The target is an SH3 domain-containing protein from Cyanobacteriota: MAFLVPMPAAQAQTPVLDLCPQATWTRGFNIGEFIPINPSQYWQSEVMTATPLRRSYGYEGEVVSTLSAGARLTIRGEVWDAGCNQWMAVEINGSRQFVHGHALRKL

The starting binder is a 116-residue nanobody: EVKLVESGGGLVQPGGSLRLSCAASGSSISTWRMGWYRQTPGKQRDLVADIRSDGRTRYGDSVKGRFTISRDNTKNTVYLQMNSLKPEDTAVYYCYGLDEDDDDYWGQGTQVTVSS

A model of the two together, with the target as the first chain:
């Protein structure tokens, strides 16, 4: 009757490109993995409509505040979830937090 | 303080070889995902290669078959062996690391110039 507690293996090993083939820059990275940006290549983005800022990537991530439209963010990396959503990583007061990429426009 | 320090860059003729090293201090990298990016002036960043803690590797299409990433956990160091170098490989090469919490660490970069 007993079965082993699932280890995060096969699902954590799913390539972003298998689910999100248009995200070609993610080659080599899996769903849920942090995809870093070299600090010399960080870019600025602007929040287009009020959107949650979250402690962890994904819609299940705890909302810690709401970003107002017009807020400017320095994008430092990204994570993709299994629904093929892009979550942009920012640093707020020394903490990495996440915002949905569709709420942003690159400046 | 964790530091990543690249070395081994330089000027080399087309068809030549170079070996880049990325020495880590301040933490063991044995459980980290380690990799190399390169930046060419006026172009977007280019993922060159990375290597997981279990030894699996990934290469960018333009370097596959010519470059080899490896790690030596006893020396806390990652290497990039670059063979059959072409002028388009000219770039600043950056070492990076991702720890188990996905905190990222970056080196200062080392210049590779492939020119006759």
């Amino acid at each position: 009757m007993a079965f082993l507690v699932p280890m995060p293996a096969a699902q954590a090993q799913t390539p972003v490109l298998d689910l999100c083939p248009q995200a070609t820059w993610t080659r080599g990275f899996n769903i849920g993995e942090f995809i870093p940006i070299n600090p010399s290549q960080y870019w600025q983005s602007e929040v287009m409509t009020a959107t949650p800022l979250r402690r962890s990537y994904g819609y299940e991530g705890e909302v810690v505040s709401t970003l107002s439209a017009g807020a400017r963010l320095t994008i430092r990396g990204e994570v993709w979830d299994a629904g093929c959503n892009q979550w942009m990583a920012v640093e707020i007061n020394g903490s990495r937090q996440f915002v949905h990429g569709h709420a942003l426009r690159k400046l | 303080e964790v530091k990543l320090v690249e070395s081994g860059g330089g000027l080399v003729q087309p068809g030549g070889s170079l070996r880049l090293s990325c020495a880590a201090s301040g933490s063991s990298i044995s459980t980290w995902r380690m990799g190399w990016y390169r930046q060419t002036p006026g172009k977007q960043r280019d993922l060159v290669a990375d290597i997981r803690s279990d030894g699996r590797t990934r290469y960018g299409d333009s370097v596959k078959g010519r470059f080899t990433i490896s790690r030596d956990n006893t020396k806390n160091t990652v290497y990039l062996q670059m063979n059959s170098l072409k002028p388009e490989d000219t770039a600043v090469y950056y070492c990076y690391g991702l720890d188990e919490d996905d905190d990222d660490y970056w080196g200062q970069g080392t210049q590779v110039t492939v020119s006759s």

The site lies mostly on target loops, chiefly the stretch from Gly28 to Gln41, which presents acidic Glu33 among the nonpolar Phe29, Phe34 and Pro36. The target's strands add Val79, Glu91, Arg96 and Phe98. Numbering is sequential along each chain and follows no antibody scheme.

At the start, binder Arg33 in CDR1 and Arg52 in CDR2 pair with target Glu33. CDR3 lies across target Phe34, Pro36 and Arg96, while framework residues meet the target around Phe29 and from Pro36 to Gln41. All structures and binding effects here are computed rather than measured.

## Mutant 1: Asp50Glu + Asp104Asn

Asp50Glu + Asp104Asn is predicted to lower affinity, so the starting design remains the baseline, the best design so far. Binder Asp50 in CDR2 has no steady partner, whereas Asp104 in CDR3 forms a salt bridge with target Arg96. The mutant cannot be placed reliably. Losing that charge pair is a plausible cause, but the two edits are not separated.

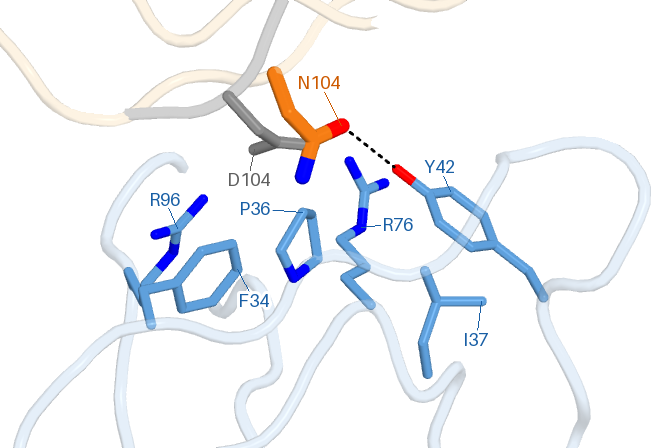
Asp104Asn is shown with the old side chain gray, the new one orange and target residues, including Phe34, Arg76 and Arg96, blue. Throughout, dashed lines are the polar contacts of just the one model drawn; the text goes by what most predictions agree on, which may be fewer bonds.

## Mutant 2: Arg33Tyr

Judged against the baseline, Arg33Tyr weakens predicted binding and is dropped. The binder's arginine forms a salt bridge with target Glu33, and with tyrosine no dependable arrangement emerges. A neutral ring is probably a poor substitute for a flexible cation beside this carboxylate.

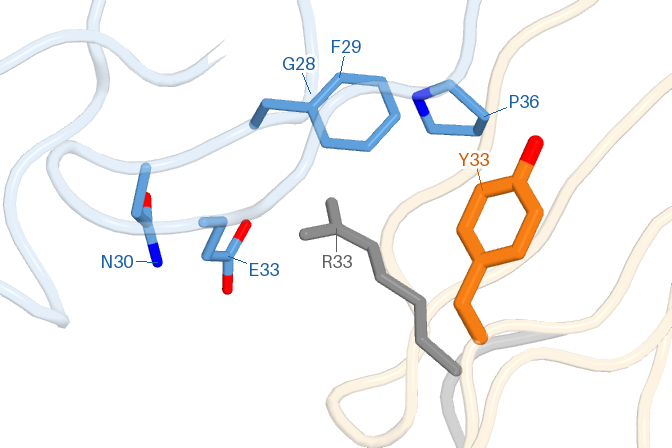
Arg33Tyr is shown with target Phe29, Glu33 and Pro36.

## Mutant 3: Asp102Trp

When Asp102Trp is modeled, the complex is stabilized, and this becomes the baseline. The CDR3 aspartate offers only a backbone hydrogen bond to target Arg96. Tryptophan keeps that bond and settles against target Phe34, Tyr57, Val79 and Phe98. The gain likely comes from covering this largely aromatic patch, which suits an indole much better than a carboxylate.

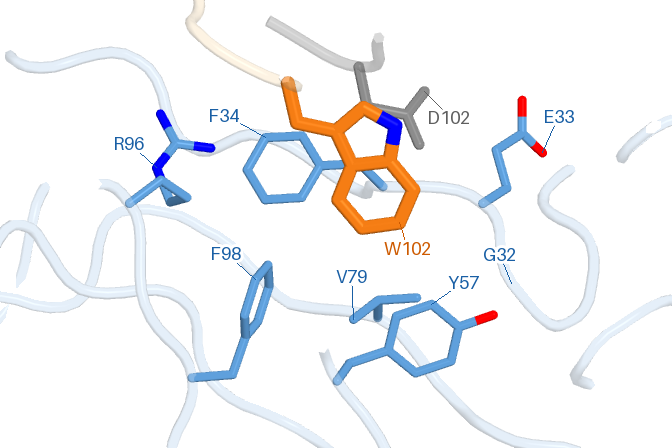
Asp102Trp is shown with target Phe34, Tyr57, Val79, Arg96 and Phe98.

## Mutant 4: Arg33His + Trp102Tyr

Arg33His + Trp102Tyr is computed to be affinity-lowering, and neither edit is kept. In the baseline, binder Arg33 pairs with target Glu33 and hydrogen-bonds to the backbone of target Phe34, while binder Trp102 covers the aromatic patch. The mutant's placement is uncertain. Histidine is mostly neutral and tyrosine is smaller than tryptophan, so either could be responsible.

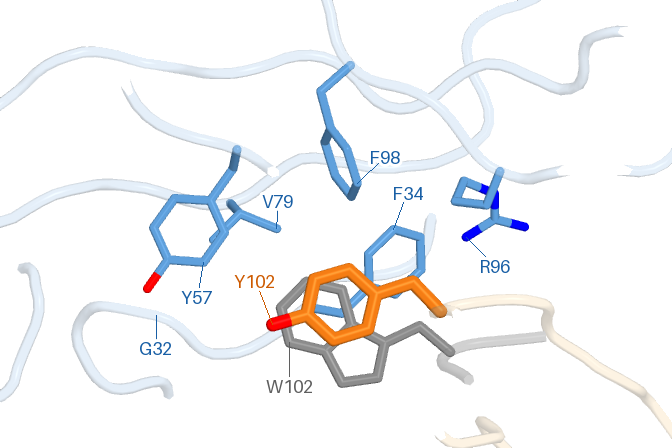
Trp102Tyr is shown with target Phe34, Tyr57, Val79 and Phe98.

## Mutant 5: Tyr96Gln + Leu98Gln

Relative to the baseline, Tyr96Gln + Leu98Gln greatly diminishes predicted binding and is discarded. In the binder's CDR3, Tyr96 rests on target Pro36 and Leu98 on target Phe34. The glutamines yield no trustworthy complex, presumably because polar amides make poor partners for these nonpolar rings.

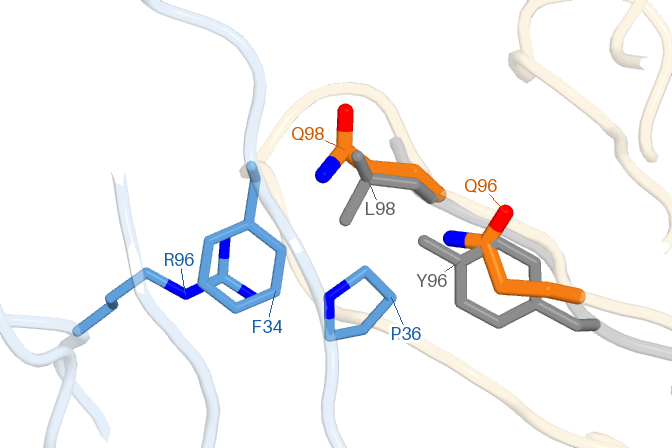
Tyr96Gln + Leu98Gln is shown with target Phe34, Pro36 and Arg96.

## Mutant 6: Asp103Lys

Modeling Asp103Lys gives a more stable complex, and the edit is carried forward. The CDR3 aspartate only grazes target Arg96, but lysine forms a salt bridge with target Glu91 and a hydrogen bond to the backbone of target Gly94. Its length and reversed charge appear to bring these partners within reach.

Elsewhere, binder Trp102 now leans on target Arg96, binder Trp106 leaves target Asn38, and binder Asp50 comes near the like charge of target Glu33.

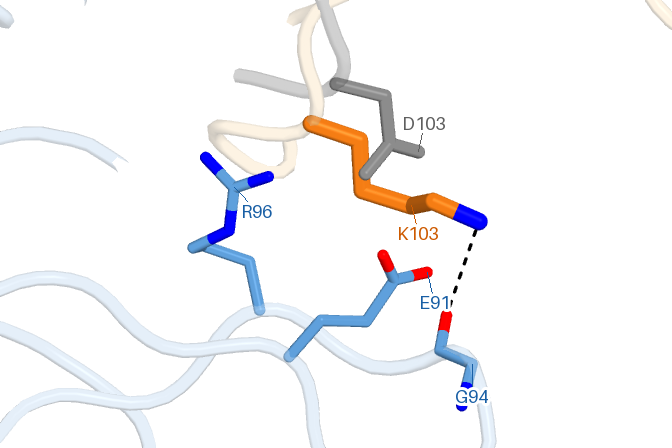
Asp103Lys is shown with target Glu91, Gly94 and Arg96.

## Mutant 7: Leu98Ala

Leu98Ala is predicted to lower affinity sharply, so leucine stays. Its side chain lies against target Phe34, and trimming it to a methyl group leaves the binder without a well-defined position. This single edit suggests that nonpolar contact here is an important support for the interface.

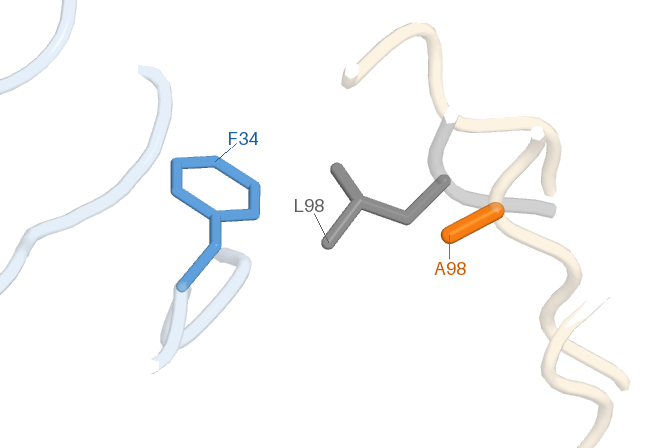
Leu98Ala is shown with target Phe34.

## Mutant 8: Arg58Lys + Tyr96Leu

Compared with the baseline, Arg58Lys + Tyr96Leu improves predicted binding, and both edits are kept. In CDR2, binder Lys58 retains the arginine's salt bridge to target Glu33 and its hydrogen bond to the backbone of target Gly28, but gives up contact with target Phe29. Binder Leu96 sits on target Pro36, as tyrosine does.

Framework Arg45 trades a hydrogen bond to target Asn38 for one to the backbone of target Pro36, and nestles against that proline and its neighbor Ile37. Binder Arg33 loses its salt bridge. With so much shifting, neither edit can be credited alone.

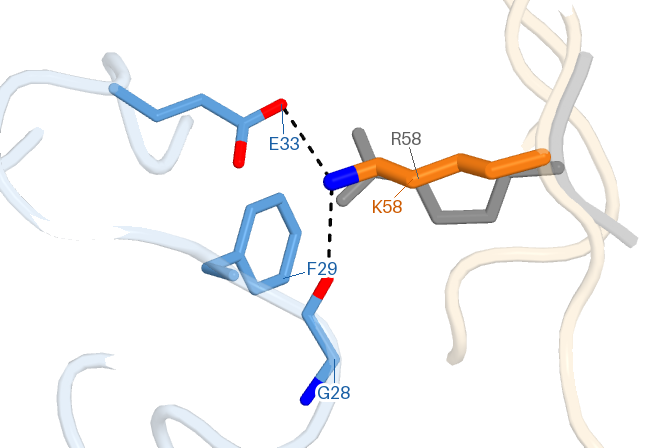
Arg58Lys is shown with target Gly28, Phe29 and Glu33.

## Mutant 9: Arg52Lys + Leu96Trp

With Arg52Lys + Leu96Trp, the modeled complex is stabilized, giving a new baseline. Binder Lys52 preserves the salt bridge to target Glu33, and binder Trp96 spans target Phe34 as well as Pro36. The broader ring is an appealing explanation, although its effect is not isolated.

Binder Asp104 also gains contact with target Phe34 while letting go of target Tyr42 and Arg76, and binder Arg45 no longer packs against target Pro36.

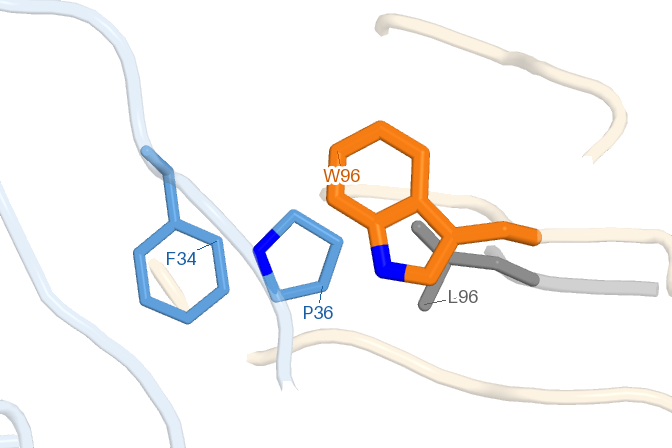
Leu96Trp is shown with target Phe34 and Pro36.

## Mutant 10: Asp104Ile

Asp104Ile is computed to be strongly affinity-lowering and is dropped. The binder's aspartate touches target Phe34 and pairs with target Arg96. Isoleucine could in principle meet the ring, but cannot complement the charge, and no reliable binding geometry is found.

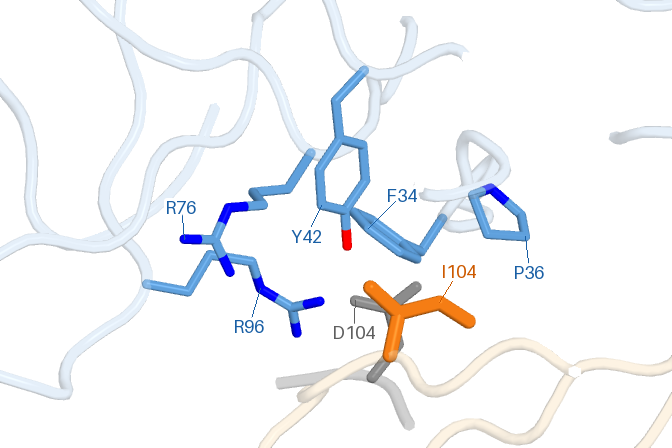
Asp104Ile is shown with target Phe34, Tyr42, Arg76 and Arg96.

## Mutant 11: Asp104Asn

Against the same baseline, Asp104Asn alone gives much weaker predicted binding and is set aside. Asparagine still touches target Phe34, but the salt bridge to target Arg96 becomes a hydrogen bond. Binder Asp50 also approaches target Glu33 again. Since asparagine and aspartate are nearly the same size, the lost charge is the likeliest cause.

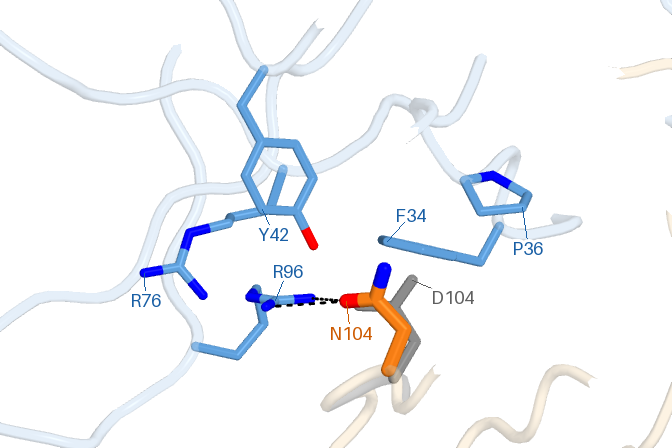
Asp104Asn is shown with target Phe34, Tyr42, Arg76 and Arg96.

## Mutant 12: Asp104Glu

When Asp104Glu is modeled, the complex is greatly destabilized, so aspartate remains. Glutamate keeps both the salt bridge to target Arg96 and the contact with target Phe34. However, binder Trp96 loses target Phe34, and framework Tyr37 and Leu47 lose target Phe29. The extra methylene may displace the binder. Together, the substitutions here suggest that both negative charge and short reach matter.

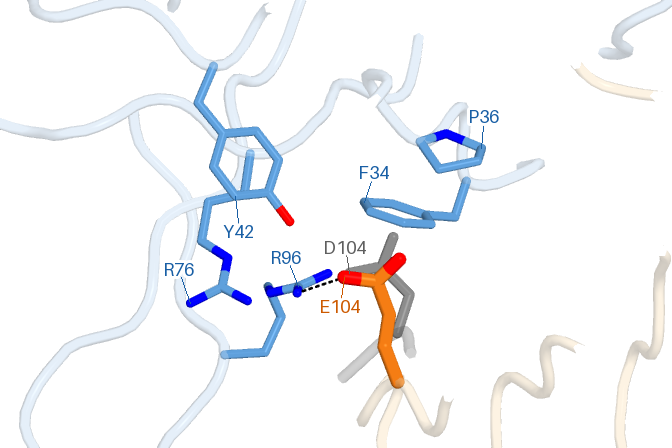
Asp104Glu is shown with target Phe34, Pro36 and Arg96.

## Mutant 13: Leu98Phe + Asp101Gln

Leu98Phe + Asp101Gln is expected to reduce affinity substantially, and the baseline stands. The new phenylalanine still meets target Phe34, and binder position 101 only brushes target Arg96 before and after. Binder Arg45 loses packing against target Asn38, as does binder Trp102 against target Arg96, while binder Arg33 gains contact with target Glu33. These modest shifts do not clearly explain so large a loss.

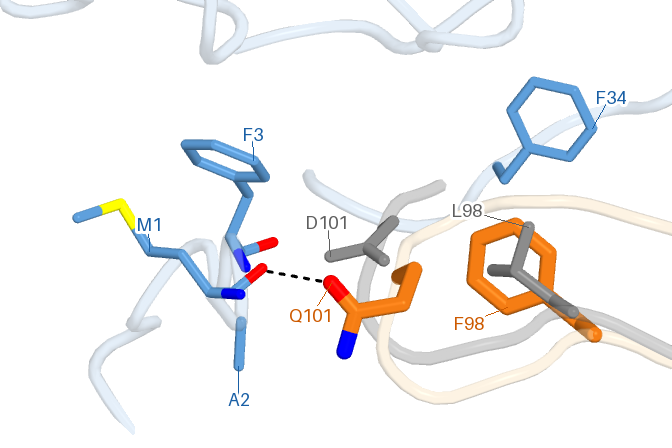
Leu98Phe + Asp101Gln is shown with target Met1, Ala2, Phe3 and Phe34.

## Mutant 14: Arg33Lys

Judged against the baseline, Arg33Lys strengthens predicted binding and is adopted. At this stage the binder's arginine hydrogen-bonds to the backbone of target Phe34. Lysine instead restores the salt bridge to target Glu33, although binder Lys52 loses its own and binder Asp50 moves close to that glutamate. Given the tyrosine and histidine mutants, this position seems to favor a cation, with lysine perhaps fitting the present surroundings better.

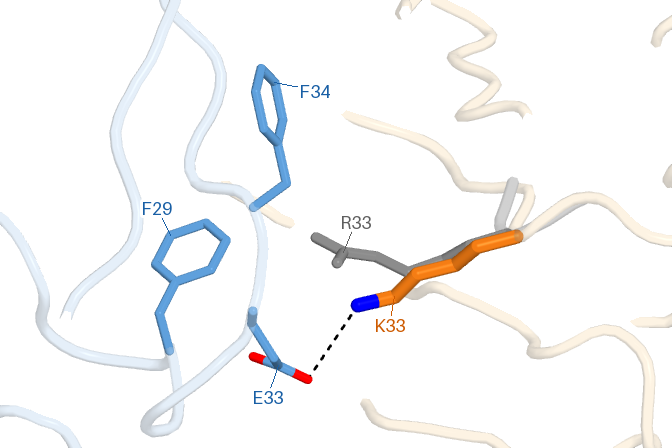
Arg33Lys is shown with target Phe29, Glu33 and Phe34.

## Mutant 15: Trp102Phe

Trp102Phe leaves the modeled complex about as stable as before, so the baseline keeps tryptophan. Both rings contact target Phe34, Tyr57 and Phe98, and the backbone hydrogen bond survives. Phenylalanine exchanges packing against target Arg96 for target Val79. A smaller nonpolar ring apparently suffices, which cautions against blaming ring size for mutant 4.

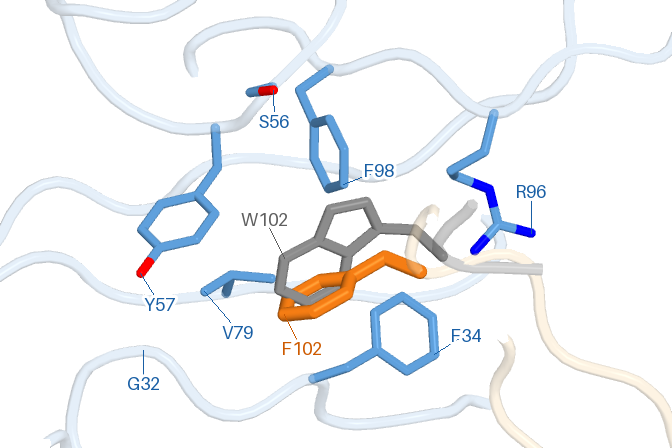
Trp102Phe is shown with target Phe34, Tyr57, Val79, Arg96 and Phe98.

## Mutant 16: Asp101Asn

Asp101Asn is predicted to roughly preserve affinity and is not carried forward. Either side chain makes only glancing contact with target Arg96, so charge here probably matters little. Binder Lys103 loses its hydrogen bond to target Gly94 at no evident cost.

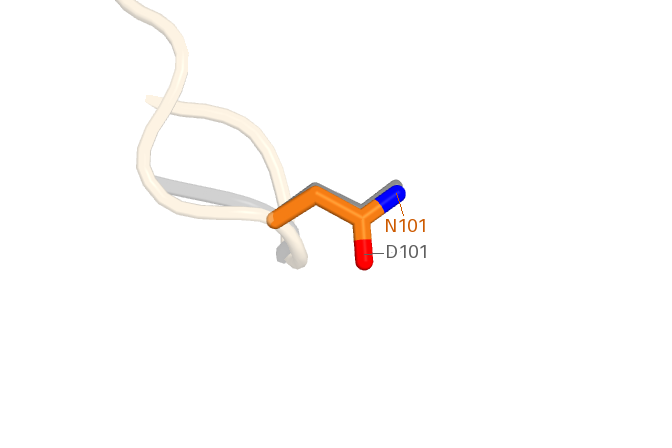
Asp101Asn is shown with no target residue close enough to be drawn.

## The final design

The best design comes from mutant 14 and is predicted to bind far better than the start. It carries Arg33Lys + Arg52Lys + Arg58Lys + Tyr96Trp + Asp102Trp + Asp103Lys.

Its sequence is: EVKLVESGGGLVQPGGSLRLSCAASGSSISTWKMGWYRQTPGKQRDLVADIKSDGRTKYGDSVKGRFTISRDNTKNTVYLQMNSLKPEDTAVYYCWGLDEDWKDYWGQGTQVTVSS

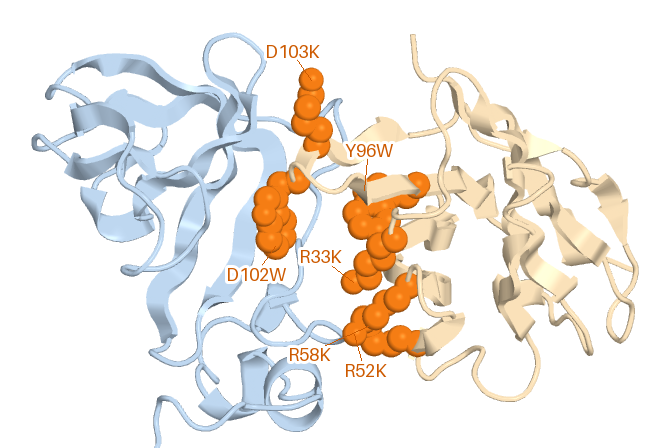
The final complex is shown with the target pale blue, the binder pale orange and side chains that differ from the start as orange spheres.

## What this target wants

The predictions favor nonpolar CDR3 side chains gathered around target Phe34. In the binder, that means tryptophan or phenylalanine at 102, leucine at 98, and a hydrophobic residue at 96, where tryptophan spans target Phe34 and Pro36. Framework Tyr37, Arg45 and Trp106 extend the interface along the same target loop, though none is tested by an edit.

Around this core, they favor matched charges: binder lysines at 33 and 58 for target Glu33, lysine at 103 for target Glu91, and aspartate at 104 for target Arg96. Binder position 101 tolerates losing its charge.

The predictions argue against a neutral ring at binder position 33, against shrinking binder Leu98, and against making binder positions 96 and 98 polar together. Enlarging the leucine is also suspect, though tried only alongside another edit. They strongly disfavor replacing binder Asp104, even with residues as similar as asparagine or glutamate.